Q: What is the target?

A: It is an AbrB/MazE/SpoVT family DNA-binding domain-containing protein from Nitrososphaerota, or possibly one domain of it.

Q: The binder is an antibody Fv, with heavy (HC) and light (LC) chains each numbered sequentially.

Target: MPKAVSVTKKIGKTFKQYGRVTIPQKMLKHSKRREVTVVLEDMRYVFEADKYGRIYLPPEIRQRVEDMQVIEVATSDGNVLVKFKRF

Starting design: VH: EVQLVQSGAEVKKPGESLRISCKGSGYTFTDDDIEWVRQMPGKGLEWMGDIEPEGSATTYSPSFQGHVTISADKSISTAYLQWSSLKASDTAMYYCARGDPGSGGAFAYWGQGTLVTVSS VL: DIVMTQTPLSLPVTPGEPASISCKSSQSMSNSNGKFYRLTWYLQKPGQSPQLLIYWSSYLASGVPDRFSGSGSGTDFTLKISRVEAEDVGVYYCQNNGVDYHTFGQGTKLEIK

Folding the sequences together gives this model.
Amino acid sequence: MPKAVSVTKKIGKTFKQYGRVTIPQKMLKHSKRREVTVVLEDMRYVFEADKYGRIYLPPEIRQRVEDMQVIEVATSDGNVLVKFKRF
Amino acid sequence: EVQLVQSGAEVKKPGESLRISCKGSGYTFTDDDIEWVRQMPGKGLEWMGDIEPEGSATTYSPSFQGHVTISADKSISTAYLQWSSLKASDTAMYYCARGDPGSGGAFAYWGQGTLVTVSS
Amino acid sequence: DIVMTQTPLSLPVTPGEPASISCKSSQSMSNSNGKFYRLTWYLQKPGQSPQLLIYWSSYLASGVPDRFSGSGSGTDFTLKISRVEAEDVGVYYCQNNGVDYHTFGQGTKLEIK
Repeated sequence: MPKAVSVTKKIGKTFKQYGRVTIPQKMLKHSKRREVTVVLEDMRYVFEADKYGRIYLPPEIRQRVEDMQVIEVATSDGNVLVKFKRF
Repeated sequence: EVQLVQSGAEVKKPGESLRISCKGSGYTFTDDDIEWVRQMPGKGLEWMGDIEPEGSATTYSPSFQGHVTISADKSISTAYLQWSSLKASDTAMYYCARGDPGSGGAFAYWGQGTLVTVSS
Repeated sequence: DIVMTQTPLSLPVTPGEPASISCKSSQSMSNSNGKFYRLTWYLQKPGQSPQLLIYWSSYLASGVPDRFSGSGSGTDFTLKISRVEAEDVGVYYCQNNGVDYHTFGQGTKLEIK
């Protein structure tokens, strides 16, 4: 079995309106500061999830991913990564 | 449109209990936290705490922990701020607010305030 | 936990002149990449509820005139009004919108002299 865990979800109205990504608590379990890395083609941006596992992306990032369809949330060795993909 | 409507002004005596309310409309109530803010007469804004309405999880400012109770009834889209025993120092304007999720949790929507007066 | 300190506490201004308000946090407010700060500015006009002016340290809320601007990084943030108008009177608050706690500064009263 792979050590990494991955979840995908379709980008919907909640993300487009609020920029919210909710990280499953199990994926945040061992992360100090509840850190989540948003990976874009040119940069990595680190956000802190709240106690409910939510991160909120600023307008600049939301615009960069406006044409994407899927959010992938993955963990590896205690790091949480968020990526955006097309189908 | 998003609206937060608070219960009316209260005049109370020290030692009495009180619960004031904040009813949200124009959005899905469980989408975001409800924040409570105190403003003492002639003073600044003080964040008191908040509630996540779906699971009723609360966070309190250290200054207010143990002094007030925050709760919600999601079936009627309403949050509450409650005292078990009021003091004269509780005389203040109390606001509820809701964060605009796209603003990084900034309080974009505010209730009209509930004036609480506690005097002998 | 975080203390937000505003200066000045009182700011008398002549209409048409610029105004600048400082907000300093007791701890760094940056994400690890140092770009996106959860720092908010509000105006409370006399007798009114507070209203949002600026979020993410530098983004204007809907309907806010472009004579308002926000800037800063790390622990030091500034609200500027390029030309003060009479309707700008009131008390300005900065706020740290941390992930769990939301702490206001003491407020800066802007008044026409």

Where do they meet?

A: The site centres on the target's strands and loops from Y45 to P58, plus the helix that follows. Binder residues carry HC or LC here, and unlabelled ones are the target's. The HC meets Y18, R20, K51, Y52, R54, Y56 and R62. The LC covers a largely hydrophobic patch around Y45, F47 and P58, along with charged residues including R34, D50 and E60. All structures and effects on binding are model predictions, with nothing measured in an assay.

Q: The starting design is the current lead. How does the first trial, LC F36A/D100H, fare?

A: Predicted affinity falls sharply. In the lead, LC F36 lies against Y45, F47, P58, E60 and I61, while LC D100 forms a salt bridge with R34. The variant cannot be placed reliably. Alanine probably leaves the hydrophobic patch uncovered, and histidine lacks the negative charge, but their shares of the loss are unknown.

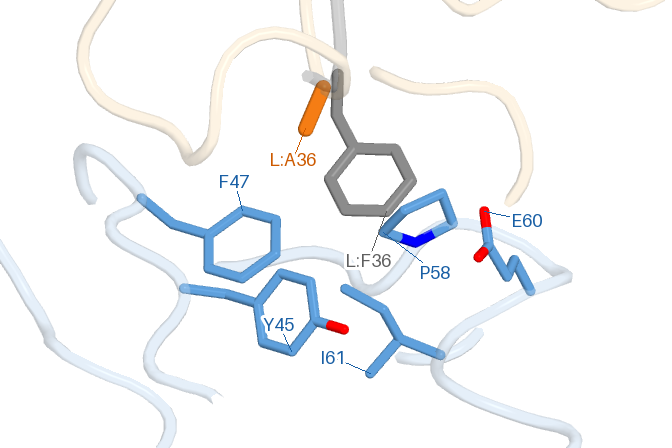
LC F36A beside Y45, F47, P58, E60 and I61, with the old side chain gray, the new one orange and target residues blue. These views use one predicted model apiece and draw its polar contacts as dashes; the discussion ignores those that don't recur across predictions.

Q: What about HC P101A/LC S32M?

A: It comes out behind in the prediction. HC P101 rests against Y18 and Y56 in the lead, and LC S32 against V46. With no dependable structure for the variant, the reasons are tentative: alanine offers the tyrosines less surface than a proline ring, and methionine may crowd its neighbours.

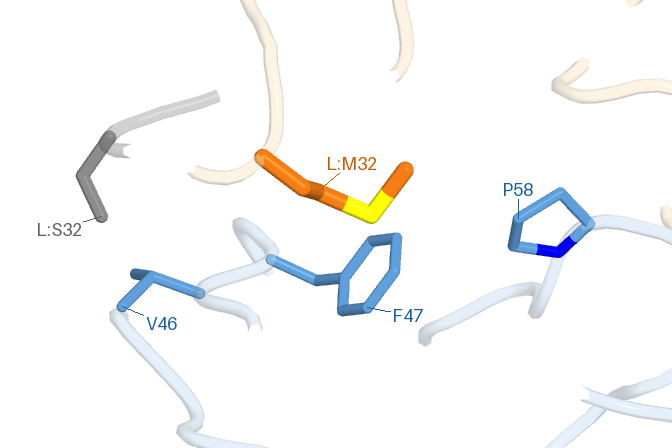
LC S32M, overlaid on the earlier design's pose, near V46, F47 and P58.

Q: And HC P101E/LC W56L?

A: Predicted binding is much weaker, and the variant's position is uncertain. Glutamate puts a charge where HC P101 meets the tyrosines, which may cost it favourable contact with water. Leucine removes the broad ring that LC W56 lays against P58. Either could hurt.

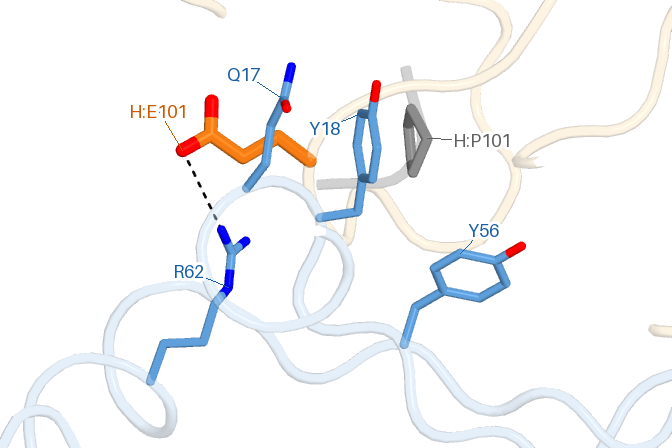
HC P101E with Q17, Y18, Y56 and R62.

Q: What happens with HC R98G/G102A and LC Y59D/V99I?

A: The design is far less likely to bind, by the model. In the lead, HC R98 grazes Y18, the HC G102 backbone hydrogen-bonds to R62, LC Y59 covers P59, and LC V99 sits against E48 and D50. No trustworthy arrangement emerges afterwards, so the loss cannot be traced to any one replacement.

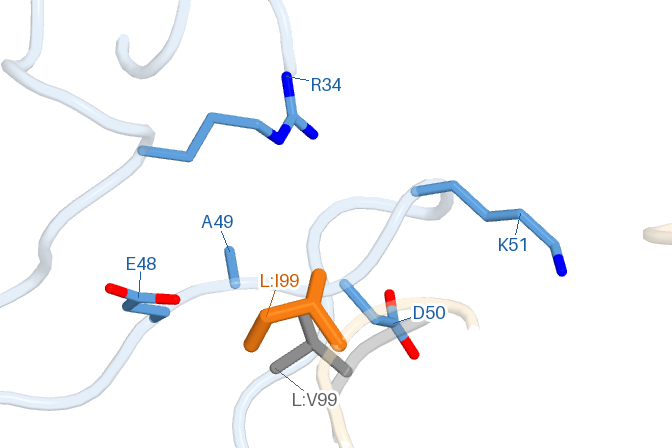
LC V99I among R34, E48, A49, D50 and K51.

Q: How does HC D33Y/LC R38N do?

A: Predicted affinity is far lower, so the starting design remains the current lead. HC D33 pairs with R54, whereas LC R38 only brushes Y56. The new contacts are unclear, but replacing a charged side chain with a bulky neutral ring may suit this polar spot poorly.

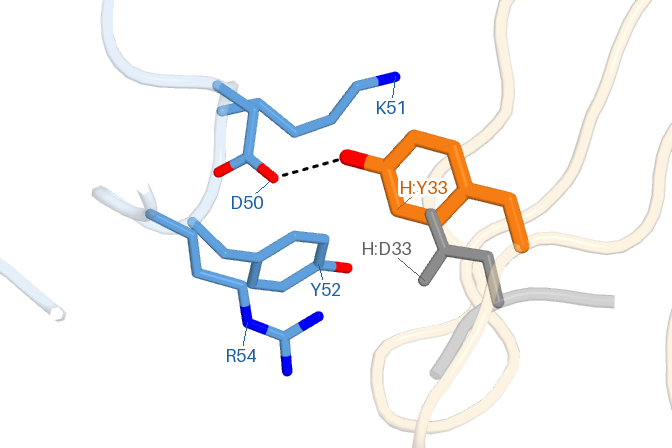
HC D33Y near D50, K51, Y52 and R54.

Q: What does HC D33R/A57G do?

A: Predicted affinity rises, making this the current lead. HC R33 trades the bridge to R54 for one to D50 and leans on Y52, while HC E52 takes over R54. HC G57 keeps the backbone hydrogen bond to Y52 without alanine's packing. Because the target offers both charges close together, the salt bridges can apparently rearrange, though neither replacement is tested alone.

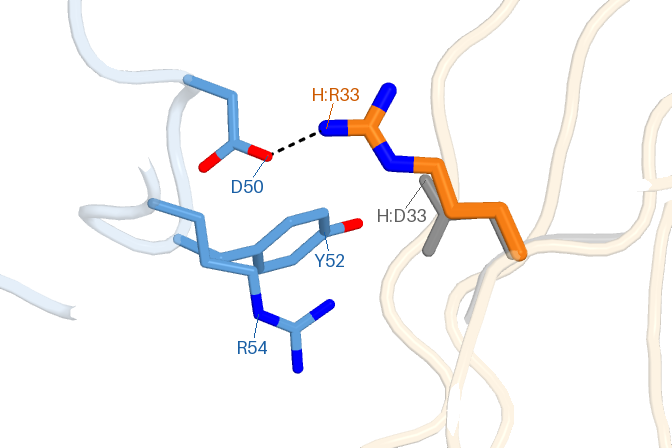
HC D33R with D50, Y52 and R54.

Q: And HC E52L/T59D/G102S with LC N33H?

A: That comes out far behind in the prediction. HC L52 still touches Y52 but cannot bridge to R54, which turns to HC E54. HC S102 exchanges a backbone bond with Y18 for packing there and a bond to R62. LC H33 loses the bond to the R44 backbone, and HC D31 its bond to R20. HC D59 turns a hydrogen bond with K51 into a salt bridge, seemingly too little compensation.

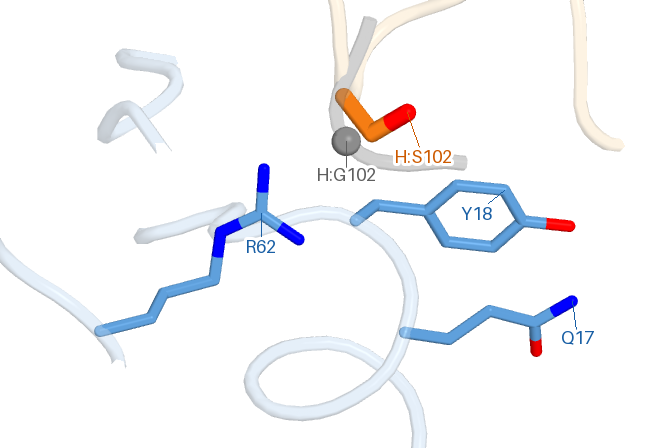
HC G102S beside Q17, Y18 and R62.

Q: What comes of LC Y55L/D100S?

A: Predicted affinity falls steeply, with no reliable placement of the variant. Framework residue LC Y55 hardly reaches P59 in the lead, while LC D100 bridges to R34 and hydrogen-bonds to the K51 backbone. Both trials that remove this aspartate do badly, which suggests it matters, although each includes another replacement.

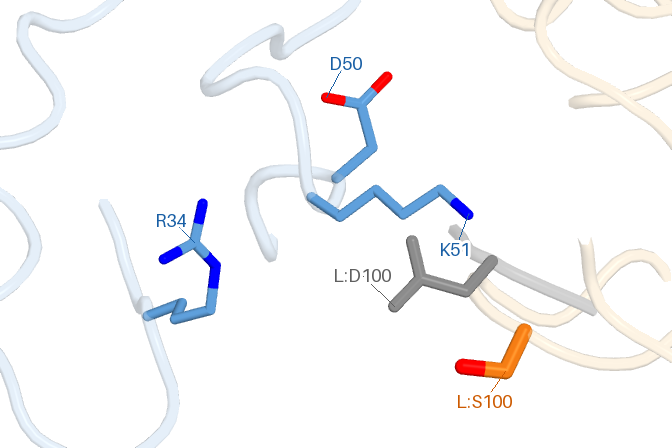
LC D100S with R34, D50 and K51.

Q: How about HC T58Q/LC N33W?

A: Predicted binding is weaker. HC Q58 preserves the backbone bond to K51. LC W33 gives up asparagine's hydrogen bond to the R44 backbone for a glancing contact, and HC R33 comes off Y52. The large ring seems to gain little in return.

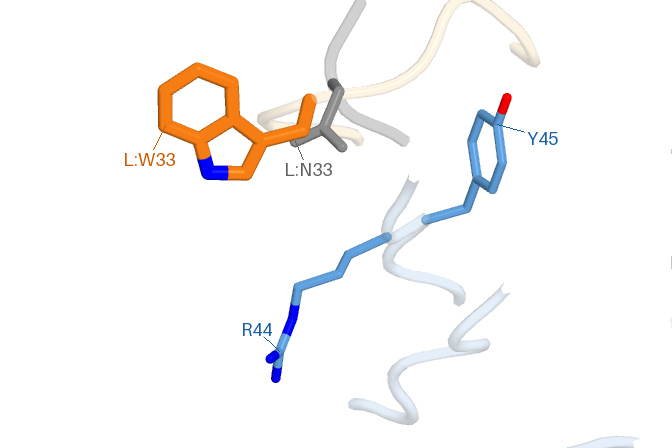
LC N33W near R44 and Y45.

Q: What if the pairing is HC P101M/LC N33W?

A: This is also less likely to bind, by the model. Here LC W33 does settle against Y45 and I61, again without the R44 bond. HC M101 contacts Y56 instead of Y18, and HC G102 loses its backbone bond to Y18. Added hydrophobic contact apparently fails to repay the lost hydrogen bonds.

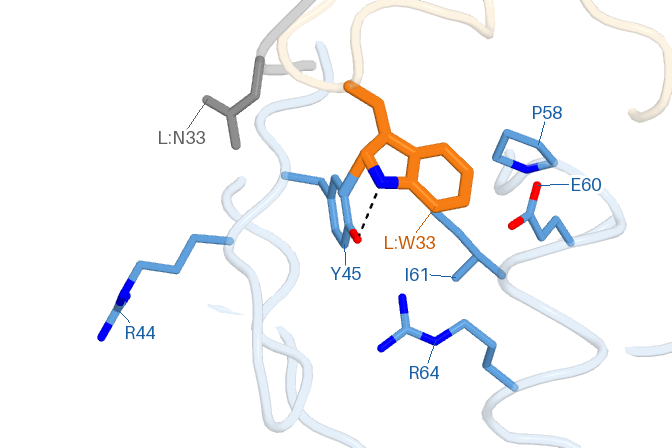
LC N33W among R44, Y45, P58, E60, I61 and R64.

Q: How does HC D32F/R33D/G55N with LC V99P turn out?

A: It comes out ahead in the prediction and becomes the current lead. HC F32 rests on Y18, where aspartate had no lasting contact, a plausible gain from pairing aromatic rings. HC D33 reclaims R54 from HC E52, giving up arginine's contacts with D50 and Y52. HC N55 stays clear of the target, and LC P99 keeps E48 and D50 but leaves A49. Nearby, HC P101 gains R20 and LC R38 gains Y56, while HC D31 loses a bond to Y18. The credit belongs to the whole set.

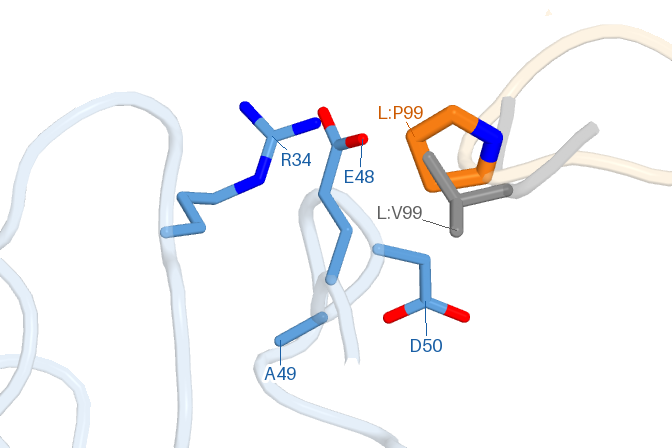
LC V99P beside R34, E48, A49 and D50.

Q: What about HC E52F/LC K35H?

A: Predicted binding is stronger, and both replacements are kept. HC F52 lies against R54 as well as Y52. With HC D33 already pairing with R54, a ring may serve these flat side chains better than another acid. LC H35 swaps lysine's salt bridge with E60 for contact with Y45. HC N55 now reaches Y52, though backbone bonds from HC G102 to R62 and LC S32 to V46 disappear.

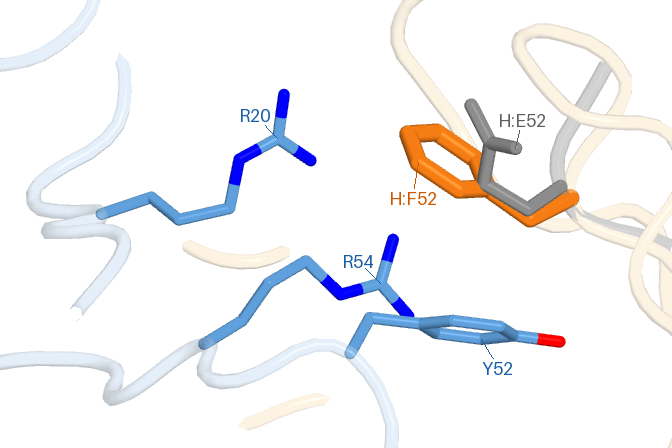
HC E52F with R20, Y52 and R54.

Q: And HC G102N with LC S32V/Y59A/P99A?

A: Predicted affinity is lower. HC N102 bonds to R62 and the Q17 backbone in place of Y18. LC V32 shifts from V46 to F47, LC A59 loses P59, and LC A99 retains proline's partners. Packing also lapses between HC N55 and Y52, HC P101 and R20, and LC H35 and Y45, so the cost may be spread widely.

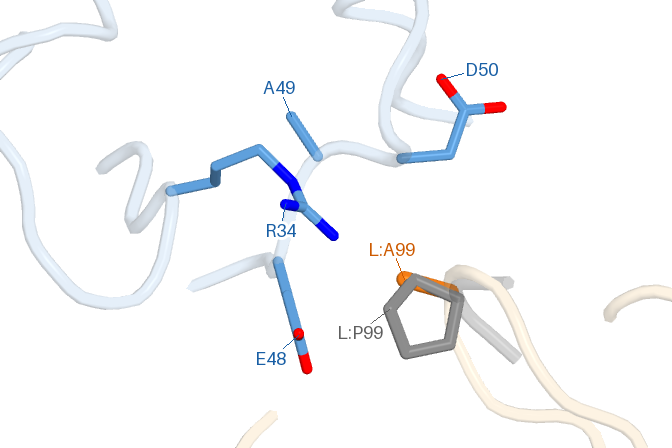
LC P99A near R34, E48, A49 and D50.

Q: What does HC F32M/G105R give?

A: Predicted affinity is higher, and this becomes the current lead. HC M32 maintains the contact with Y18. Where glycine scarcely reached Y56, HC R105 lies along that ring and forms a salt bridge with D50. That probably outweighs its closeness to the like-charged R54, though the two replacements are not separated. LC D100 also gains D50, while HC N55, HC P101 and LC R38 lose contact with Y52, R20 and Y56, respectively.

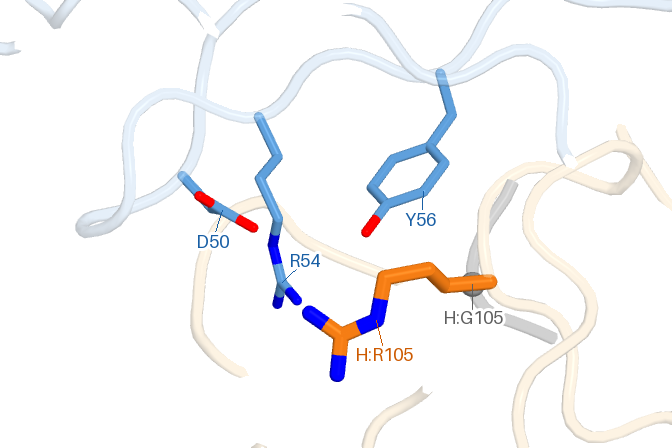
HC G105R with D50, R54 and Y56.

Q: How does LC N31M/Y59W compare?

A: It comes out behind in the prediction. LC N31 touches V46 and hydrogen-bonds to its backbone, whereas methionine, lacking the amide, moves to F47. LC S32 picks up that bond, and LC W59 extends from P59 to E60. However, LC N33 leaves V46, LC D100 leaves D50, and HC G102 loses its Y18 bond. Small polar side chains seem better suited to this stretch of target backbone.

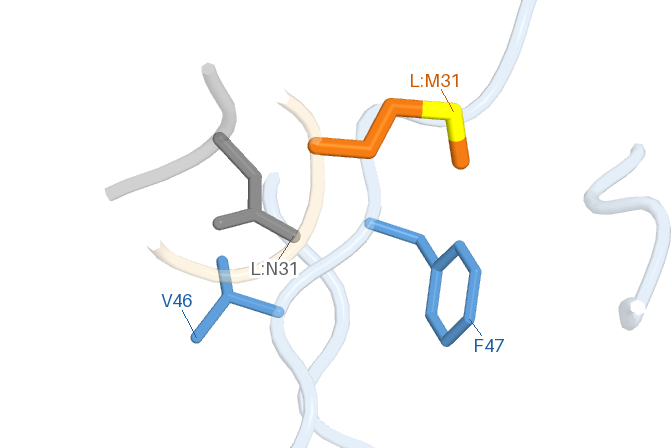
LC N31M beside V46 and F47.

Q: What about HC Y27S/LC P99S?

A: Predicted affinity is about the same, and the current lead stays. HC Y27 only skims Y18, so serine has little to lose, and LC S99 still meets E48 and D50. New contacts, including bonds from HC R98 to Y18 and HC P101 to R62, may offset those lost between HC G102 and Y18 and between LC D100 and D50.

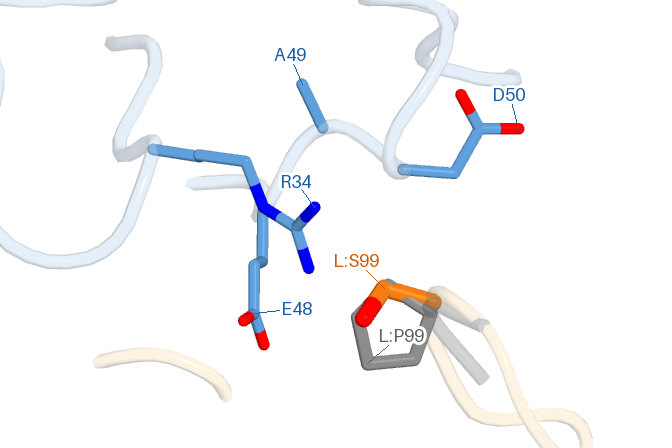
LC P99S with R34, E48, A49 and D50.

Q: And HC M32A/LC Y59G?

A: Predicted binding is essentially unchanged, so neither is adopted. HC A32 lets go of Y18, and LC G59 of P59. HC N55 regains Y52, and the HC G102 backbone switches from Y18 to R62. The contacts do not fully explain why losing that packing costs so little.

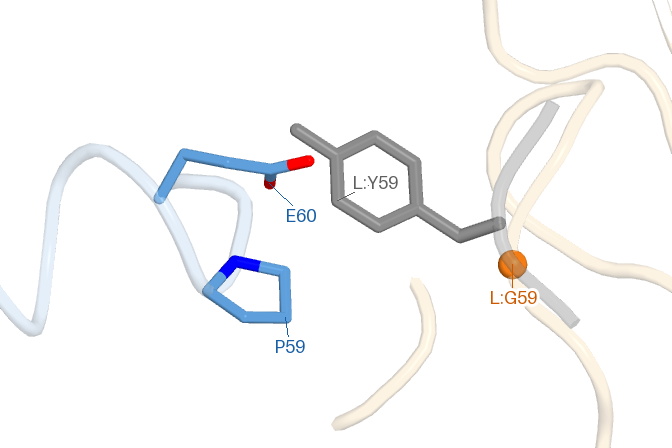
LC Y59G near P59 and E60.

Q: Which design is best overall?

A: It is the lead established by HC F32M/G105R, which comes out far ahead of the start in the prediction and has a confidently modelled interface. Relative to the start, it carries HC D32M/E52F/G55N/A57G/G105R and LC K35H/V99P.

Final design: VH: EVQLVQSGAEVKKPGESLRISCKGSGYTFTDMDIEWVRQMPGKGLEWMGDIFPENSGTTYSPSFQGHVTISADKSISTAYLQWSSLKASDTAMYYCARGDPGSGRAFAYWGQGTLVTVSS VL: DIVMTQTPLSLPVTPGEPASISCKSSQSMSNSNGHFYRLTWYLQKPGQSPQLLIYWSSYLASGVPDRFSGSGSGTDFTLKISRVEAEDVGVYYCQNNGPDYHTFGQGTKLEIK

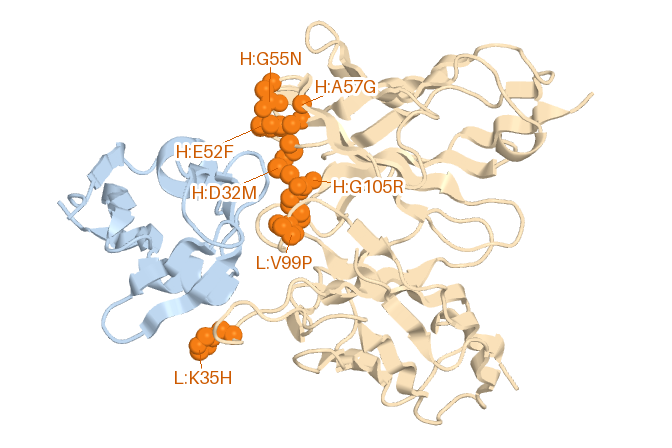
The whole final complex, with the target pale blue, the binder pale orange and side chains that differ from the start as orange spheres.

Q: What does this target want from a binder?

A: Replacements always come in groups here, so preferences at single positions are inferences. Around D50, Y52, R54 and Y56, the predictions favour complementary charges combined with packing: an acid at HC 33 for R54, arginine at HC 105 for D50 and Y56, and an aromatic ring at HC 52. Arginine at HC 33 is an alternative partner for D50 when HC E52 takes R54. Beside Y18, they favour keeping HC P101 and HC G102.

On the LC, they favour the rings of LC F36 and LC W56 over the F47 and P58 patch, the small amides of LC N31 and LC N33 along the backbone of R44 and V46, and the acid LC D100 for R34. HC 32, LC 59 and LC 99 appear more tolerant. The predictions argue against shrinking those central rings, removing the charge at HC 33 or LC 100, and trading the asparagines' hydrogen bonds for bulk.